Antibody substitutions against a Pedobacter response regulator receiver domain

A tryptophan in a surface loop is the most distinctive residue of this site, on a response regulator receiver domain-containing protein from Pedobacter. Around it, loops and helices offer charged side chains, glutamines and exposed backbone. The binder is an antibody Fv, and the residues of each chain are numbered sequentially, not by an antibody convention. Every structure and binding effect described here is computed, and none is measured.

Target sequence: MGLKLLVVEDDEGVREMLKLVLNYDGHDVIMAKDGTILDSLAEINPDIIFLDEWLCNERGSDLCRKLKANASTAGIPVILLSALMSVQQFSVQAGADGFIRKPFDLEELTAVINRYA

Starting design: VH: DVQLQESGPSLVKPSQTLSLTCSVTGDSSSGFPLSWIRKFPGNRLEYMGYVNGKGIKYYNPSLKSRISITRDTSKNQYYLDLNSVTTEDTATYYCANTWDDYWGQGTLVTVSA VL: DIVLTQSPATLSVTPGNSVSLSCRASQSVEDVLHWYQQKSHESPRLLIKYAKMLLSGIPSRFSGSGSGTDFTLSINSVETEDFGMYFCQQGGWDPSTFGGGTKLEIK

In silico complex, binder last:
Amino acid sequence: MGLKLLVVEDDEGVREMLKLVLNYDGHDVIMAKDGTILDSLAEINPDIIFLDEWLCNERGSDLCRKLKANASTAGIPVILLSALMSVQQFSVQAGADGFIRKPFDLEELTAVINRYA
Amino acid sequence: DVQLQESGPSLVKPSQTLSLTCSVTGDSSSGFPLSWIRKFPGNRLEYMGYVNGKGIKYYNPSLKSRISITRDTSKNQYYLDLNSVTTEDTATYYCANTWDDYWGQGTLVTVSA
Amino acid sequence: DIVLTQSPATLSVTPGNSVSLSCRASQSVEDVLHWYQQKSHESPRLLIKYAKMLLSGIPSRFSGSGSGTDFTLSINSVETEDFGMYFCQQGGWDPSTFGGGTKLEIK
């Protein structure tokens, strides 16, 4: 089933790889390098947002807190991507709907997409 | 601009319930995440608990049986109840969104017979 | 609970000099370590989050370093407005905990 996915990731190589893989699975994927894209959520209207925790000038969990504090965006599932061992705790603090610990494979990503679809 | 203000009694007797209100004004939302932190005499800070943007609550295990944090989104108010207080609960109580650095001014609560 | 040990407890400095404040965690908190300033009769003010991220509006003379268990807050060329208490806080593991503080005072 094709979903509209928003992925915020500052590493260009990771963005290119994820776009190819997710497009192959039939999803409409919008990739962004930082949180400025979140100002356009009404236009994008994604089914799921994936936020990398480590972004150049900001943290995905901080962006998640802002999304969950705003009634117009709080309903969009937000999944944090992080290599940090503490991701489970700070994802709950941030109000995230879930998390994926890095490194992850396509099977893990697909399972999460299906769970929040 | 966002402002937080604590209110409630300044004196509570032992064994009673300490009840505080945090009022949030300004550019607030229905999912404003809020924490309660207290500062004891001698400058020790304790993180008491929070309610996140989705309404999920966390309580410090040291307080879990005594603490309740609730919110009324229609009034944009958050409440702290701390049951069965002792003199060890004498502290300045803060409500805060620590993640975006919004703090109330703090309110000193003295627990004394 | 994770214990954060701040040292020194008191640091006396002449304005214009530079200082470093230490925060040591009893186990790794990764980079989820935050620094606050609290002046007399004021609320805490967040200076640095995630060990190194300086908040908007905080003077650039403040900087943070470290990861894991050892963290440092540095103030380059201390100004008179900088005197007060400094606390570290870890947010990586529940319950969140604070250090005992370092008092920065005029020499």

In the starting model, the light chain meets the target's W54, R59, D62 and the stretch from L84 to Q89. The heavy chain reaches the target's R65, A69, V92 and D97, and both chains touch its Q93. Each variant is built on the running best and compared with it.

Variant 1. The substitution is G to D at heavy-chain position 31, in CDR-H1, where the glycine only grazes the target's K68 and A69. This variant is predicted to bind far worse, and the starting design remains the running best. No reliable model of the complex emerges. An acid near a lysine might look attractive, but glycine fits tight spaces and adopts backbone angles that other residues find difficult, and the loop may depend on either property.

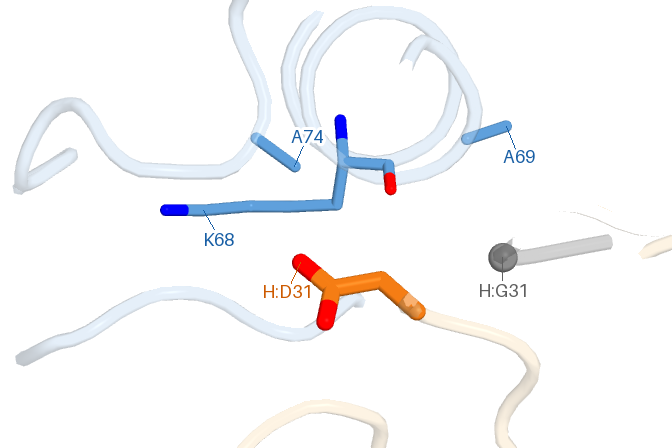
Heavy-chain G to D at position 31 near target K68, A69 and A74, with the old residue in gray, the new one in orange and target residues in blue. Throughout, dashed lines are the polar contacts of just the one model drawn; the text goes by what most predictions agree on, which may be fewer bonds.

Variant 2. Two substitutions come together: S to V at heavy-chain position 29 and G to L at light-chain position 91. The serine, in CDR-H1, rests on the target's A69 and hydrogen bonds to its backbone, while the glycine, in CDR-L3, uses its own backbone to bond to the target's Q93. The pair is predicted to be helpful and becomes the running best. The valine barely reaches A69, the leucine keeps the backbone bond, and heavy-chain D100 now lies near the like-charged target D62. These contacts do not explain the gain. The larger nonpolar side chains may steady their loops, but neither can be credited alone.

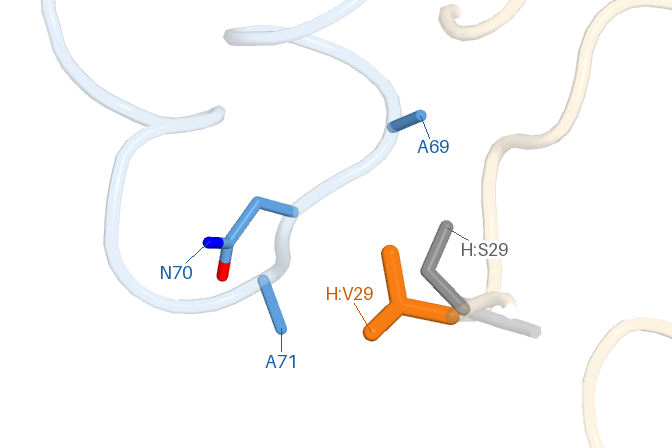
Heavy-chain S to V at position 29, with target A69, N70 and A71.

Variant 3. Here G to S at heavy-chain position 31 joins W to Y at light-chain position 93. The glycine lies lightly against the target's K68 and A69, and the CDR-L3 tryptophan packs against its M85, S86 and Q89. Predicted binding is much worse, so both are discarded. The variant has no dependable docked structure. Tyrosine may cover that patch less fully than the broader indole ring, or serine may disturb CDR-H1, and the two effects cannot be separated.

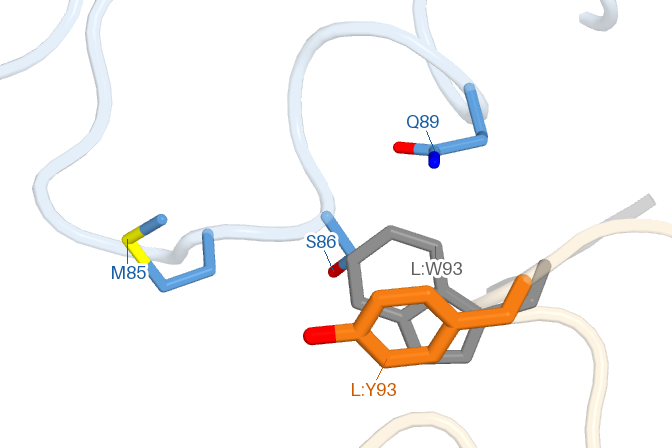
Light-chain W to Y at position 93, with target M85, S86 and Q89.

Variant 4. The substitution is D to G at light-chain position 94, in CDR-L3. The aspartate hydrogen bonds to the target's Q93 and, through its backbone, to Q89. The variant is predicted to bind worse and is set aside. Glycine keeps the backbone bond but loses the one to Q93, and light-chain W93 slips off the target's Q89. New contacts, including heavy-chain W99 against the target's S61 and F90, evidently do not compensate. The short acidic side chain probably helps hold this loop against the helix.

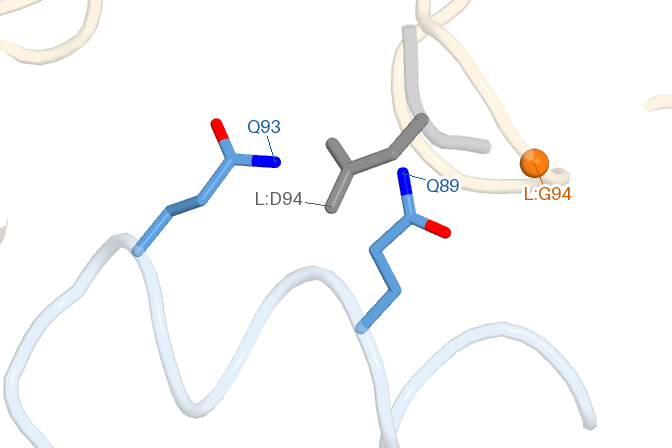
Light-chain D to G at position 94, with target Q89 and Q93.

Variant 5. This variant combines G to A at heavy-chain position 31 with Y to F at light-chain position 50. The glycine skims the target's K68 and A69, while the CDR-L2 tyrosine packs against its R59 and D62 and hydrogen bonds to D62. The combination is predicted to be very harmful, and the running best stands. Phenylalanine, lacking the hydroxyl, retains only the packing on R59, and alanine just brushes the target's R65 and K68. Heavy-chain N52 also loses its bond to the backbone of target V92. The missing hydroxyl is a plausible cause, but so is the added methyl, since aspartate alone at position 31 is also predicted to do harm.

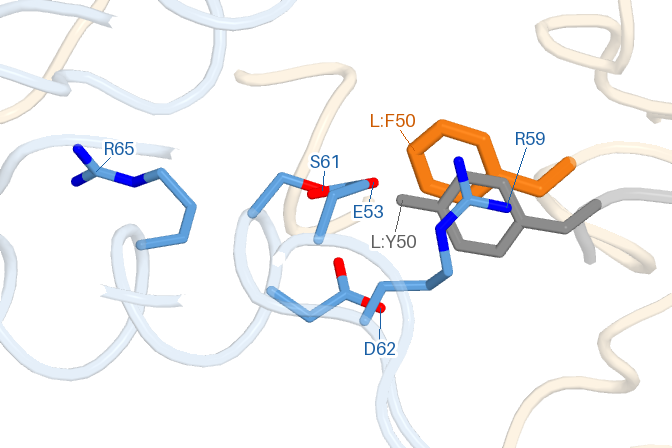
Light-chain Y to F at position 50, with target E53, R59, S61, D62 and R65.

Variant 6. The substitution is E to W at light-chain position 30, in CDR-L1. The glutamate lies against the target's L84 and M85 and hydrogen bonds to the backbone of M85 and S86, as well as to the S86 side chain. With tryptophan, the antibody is predicted to bind far worse, and the glutamate stays. The modelling finds no convincing placement on the target. A carboxylate suits the exposed backbone amides at the start of a helix, so this spot probably needs a hydrogen bond acceptor despite its nonpolar neighbours.

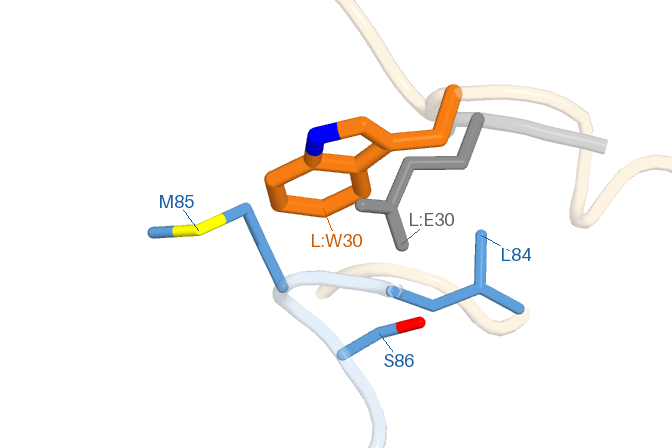
Light-chain E to W at position 30, overlaid on the earlier design's pose, with target L84, M85 and S86.

Variant 7. Next comes D to N at light-chain position 31, where the CDR-L1 aspartate forms a salt bridge with the target's R59. The prediction is for much worse binding, and the substitution is dropped. How this variant would sit on the target is uncertain. Asparagine has nearly the same shape as aspartate but no charge, which suggests that the pairing with arginine is what matters.

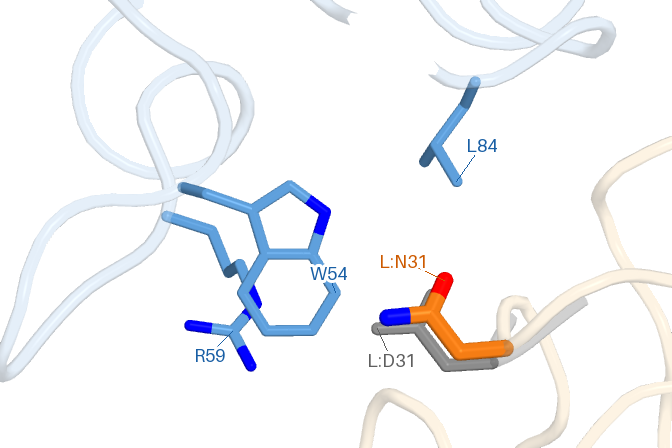
Light-chain D to N at position 31, with target W54, R59 and L84.

Variant 8. F to L at heavy-chain position 32 accompanies D to N at light-chain position 31. The CDR-H1 phenylalanine makes only marginal contact with the target's A69, and the aspartate pairs with its R59. This variant is also predicted to bind far worse, leaving the running best unchanged. It yields no trustworthy complex. Removing the charge is enough for such a result in variant 7, so little can be learned about the leucine.

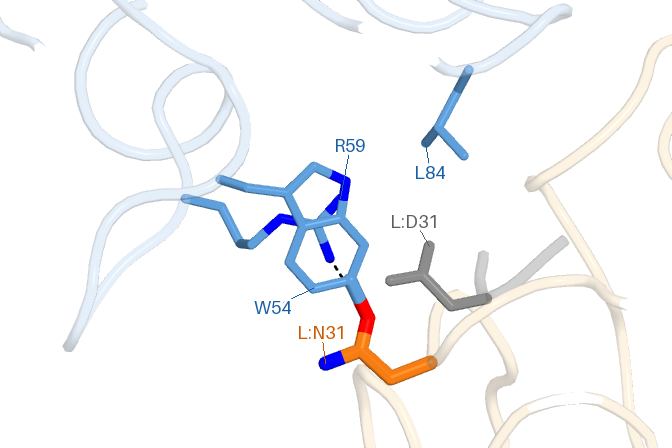
Light-chain D to N at position 31 in the double variant, with target W54, R59 and L84.

Variant 9. The substitutions are V to I at heavy-chain position 29 and D to E at light-chain position 94. The valine sits at the fringe of the target's A69, and the aspartate bonds to its Q89 and Q93. Together they are predicted to be strongly harmful, and neither is kept. No binding geometry can be assigned with confidence. Each adds only a carbon, so at least one position seems sensitive to side-chain size.

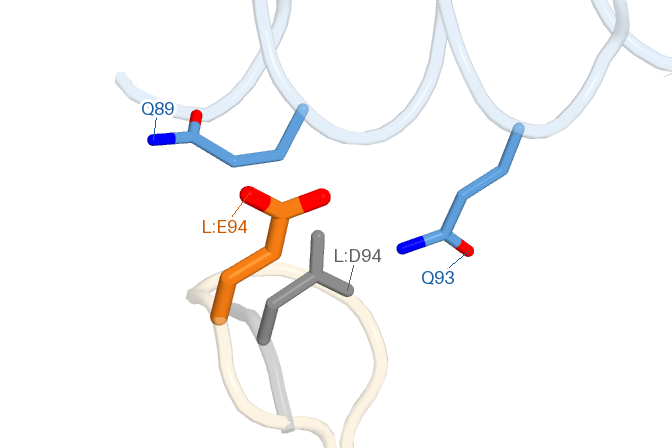
Light-chain D to E at position 94 in the double variant, with target Q89 and Q93.

Variant 10. Now D to E at light-chain position 94 is made alone, replacing the aspartate that bonds to the target's Q89 and Q93. Predicted binding is again far worse, so the aspartate remains. Glutamate leans on Q89 but makes neither hydrogen bond. Because the charge is unchanged, the extra length is the likely problem. Read with variant 4, this suggests that the position needs aspartate's particular reach, and it could account for variant 9 without implicating the isoleucine.

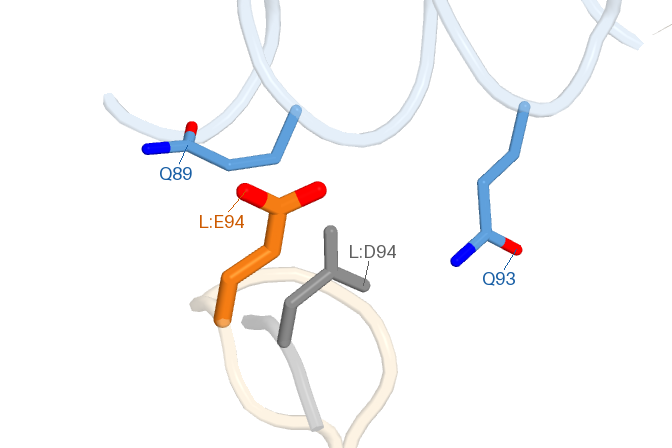
Light-chain D to E at position 94 on its own, with target Q89 and Q93.

Variant 11. This variant pairs Y to W at heavy-chain position 50 with G to D at light-chain position 92. The CDR-H2 tyrosine packs against the target's Q93, and the CDR-L3 glycine hardly meets its S86 and Q89. The pair is predicted to bind much worse and is not carried forward. The antibody shifts on the target, with tryptophan spreading over Q89, V92 and Q93 and the aspartate's backbone bonding to S86. Heavy-chain S35 and Y47 gain bonds to Q93, but light-chain E30 loses its bond to the M85 backbone and heavy-chain K54 leaves the target's G95. Added bulk at either position may buy new contacts at the expense of better ones.

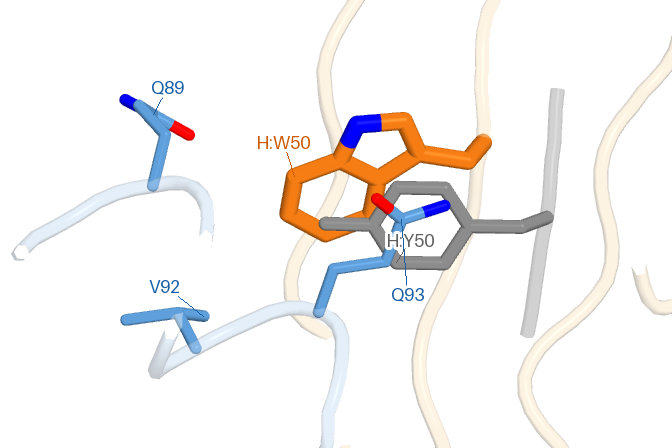
Heavy-chain Y to W at position 50, with target Q89, V92 and Q93.

Variant 12. Both substitutions are in the light chain: E to M at position 30 and D to E at position 94. The original glutamate grips the target from L84 to S86, and the aspartate bonds to its Q89 and Q93. The predicted effect is severely harmful, and the running best holds. The model cannot place the antibody reliably. Methionine, like tryptophan, lacks the carboxylate, but the substitution at position 94 could explain the result by itself.

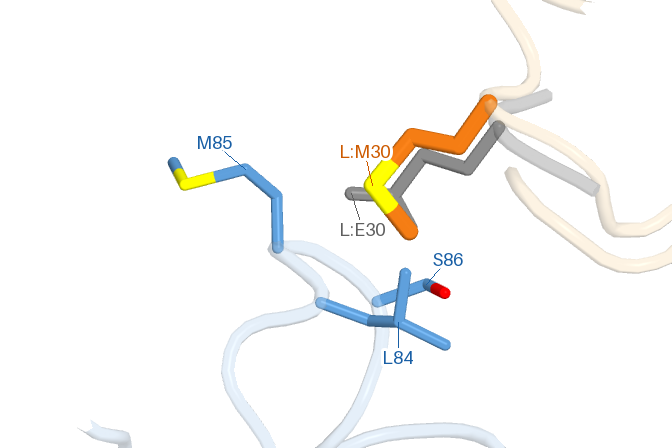
Light-chain E to M at position 30, superimposed on the earlier design's pose, with target L84, M85 and S86.

Variant 13. The substitution is P to L at heavy-chain position 33, where the CDR-H1 proline packs against the target's R65. This variant is predicted to bind better and becomes the running best, retaining the substitutions from variant 2. Leucine keeps the R65 contact and also reaches the target's Q93. Nearby, heavy-chain S28 settles against the target's N70, and heavy-chain S30 forms a backbone-to-backbone bond with its A69. Leucine probably fills the space between the helices better, and removing proline's ring may let the loop adjust. These gains appear to outweigh the loss of light-chain L91's bond to Q93 and the approach of heavy-chain K54 to the like-charged target K68.

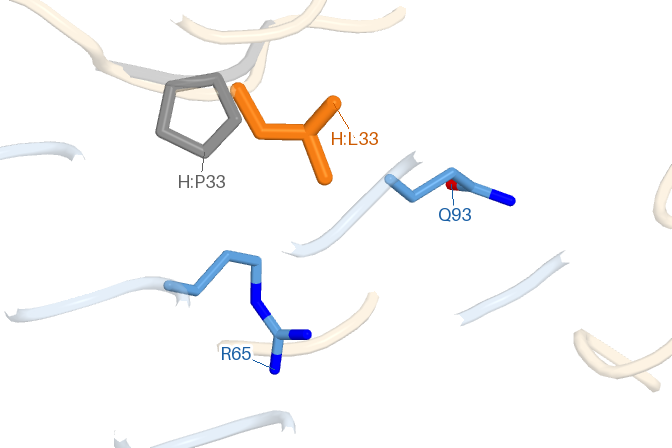
Heavy-chain P to L at position 33, with target R65 and Q93.

Variant 14. Here S to N at heavy-chain position 28 is combined with G to K at light-chain position 92. The serine rests on the target's N70, and the glycine lies just within reach of its S86 and Q89. The antibody is predicted to bind far worse, so neither is adopted. No credible pose is obtained. Position 92 may have little room, which would also fit variant 11, but it is never changed alone.

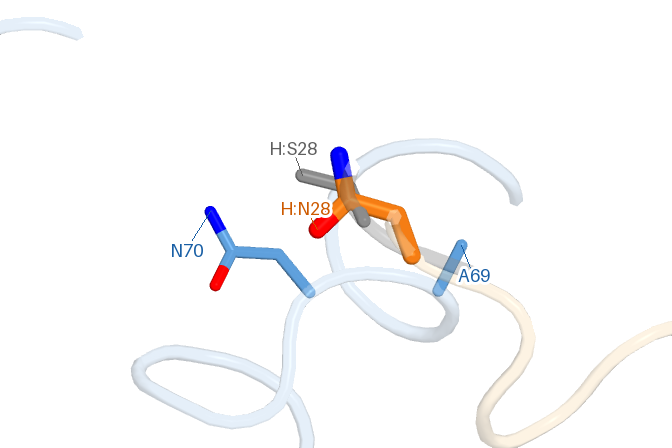
Heavy-chain S to N at position 28, with target A69 and N70.

Variant 15. The substitutions are N to Y at heavy-chain position 52 and K to R at heavy-chain position 54, both in CDR-H2. The asparagine bonds to the backbone of the target's V92. The lysine, close to the target's K68, bonds to the backbone of G95 and A96 and forms a salt bridge with D97. This pair is predicted to be highly harmful and is left behind. The arrangement of the complex becomes uncertain. Tyrosine may be too large to reproduce the asparagine's bond, or arginine's broad tip may fit poorly despite keeping the charge.

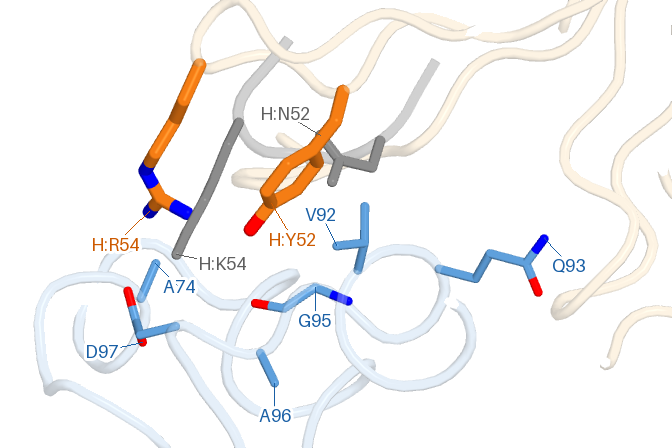
Heavy-chain N to Y at position 52 and K to R at position 54, with target A74, V92, Q93, G95, A96 and D97.

The best design overall is variant 13, which carries S to V at heavy-chain position 29, P to L at heavy-chain position 33 and G to L at light-chain position 91. It is predicted to bind far better than the starting design, and its interface is modelled with confidence.

Final design: VH: DVQLQESGPSLVKPSQTLSLTCSVTGDSVSGFLLSWIRKFPGNRLEYMGYVNGKGIKYYNPSLKSRISITRDTSKNQYYLDLNSVTTEDTATYYCANTWDDYWGQGTLVTVSA VL: DIVLTQSPATLSVTPGNSVSLSCRASQSVEDVLHWYQQKSHESPRLLIKYAKMLLSGIPSRFSGSGSGTDFTLSINSVETEDFGMYFCQQLGWDPSTFGGGTKLEIK

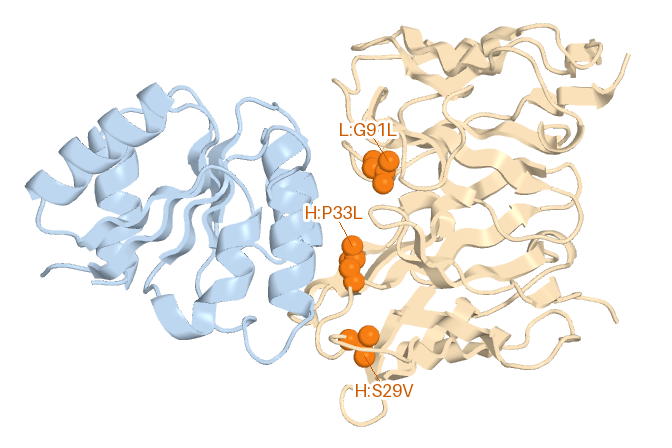
The whole final complex, with the target in pale blue, the binder in pale orange and the side chains that differ from the start as orange spheres.

On the light chain, the predictions favor an acid at position 31 for the target's R59 and a glutamate at position 30 for the backbone around its M85 and S86. They also favor aspartate over glycine or glutamate at position 94, although that residue has no clear target contact in the final model. Light-chain K49 and Y50 engage the target's D62, and light-chain W93 covers its M85 to Q89 patch, but none is tested alone.

On the heavy chain, the predictions favor leucine at position 33, between the target's R65 and Q93, and glycine at position 31, beside its A69. In the final model, heavy-chain W99 packs against the target's R65, F90 and Q93, heavy-chain D100 pairs with R65, and heavy-chain N52 and K54 secure the edge from V92 to D97. Heavy-chain V29 and light-chain L91 are favored as a pair. The changes to avoid are removing the CDR-L1 acids, lengthening the CDR-L3 aspartate and, on less direct evidence, adding side chains where a glycine lies close to the target.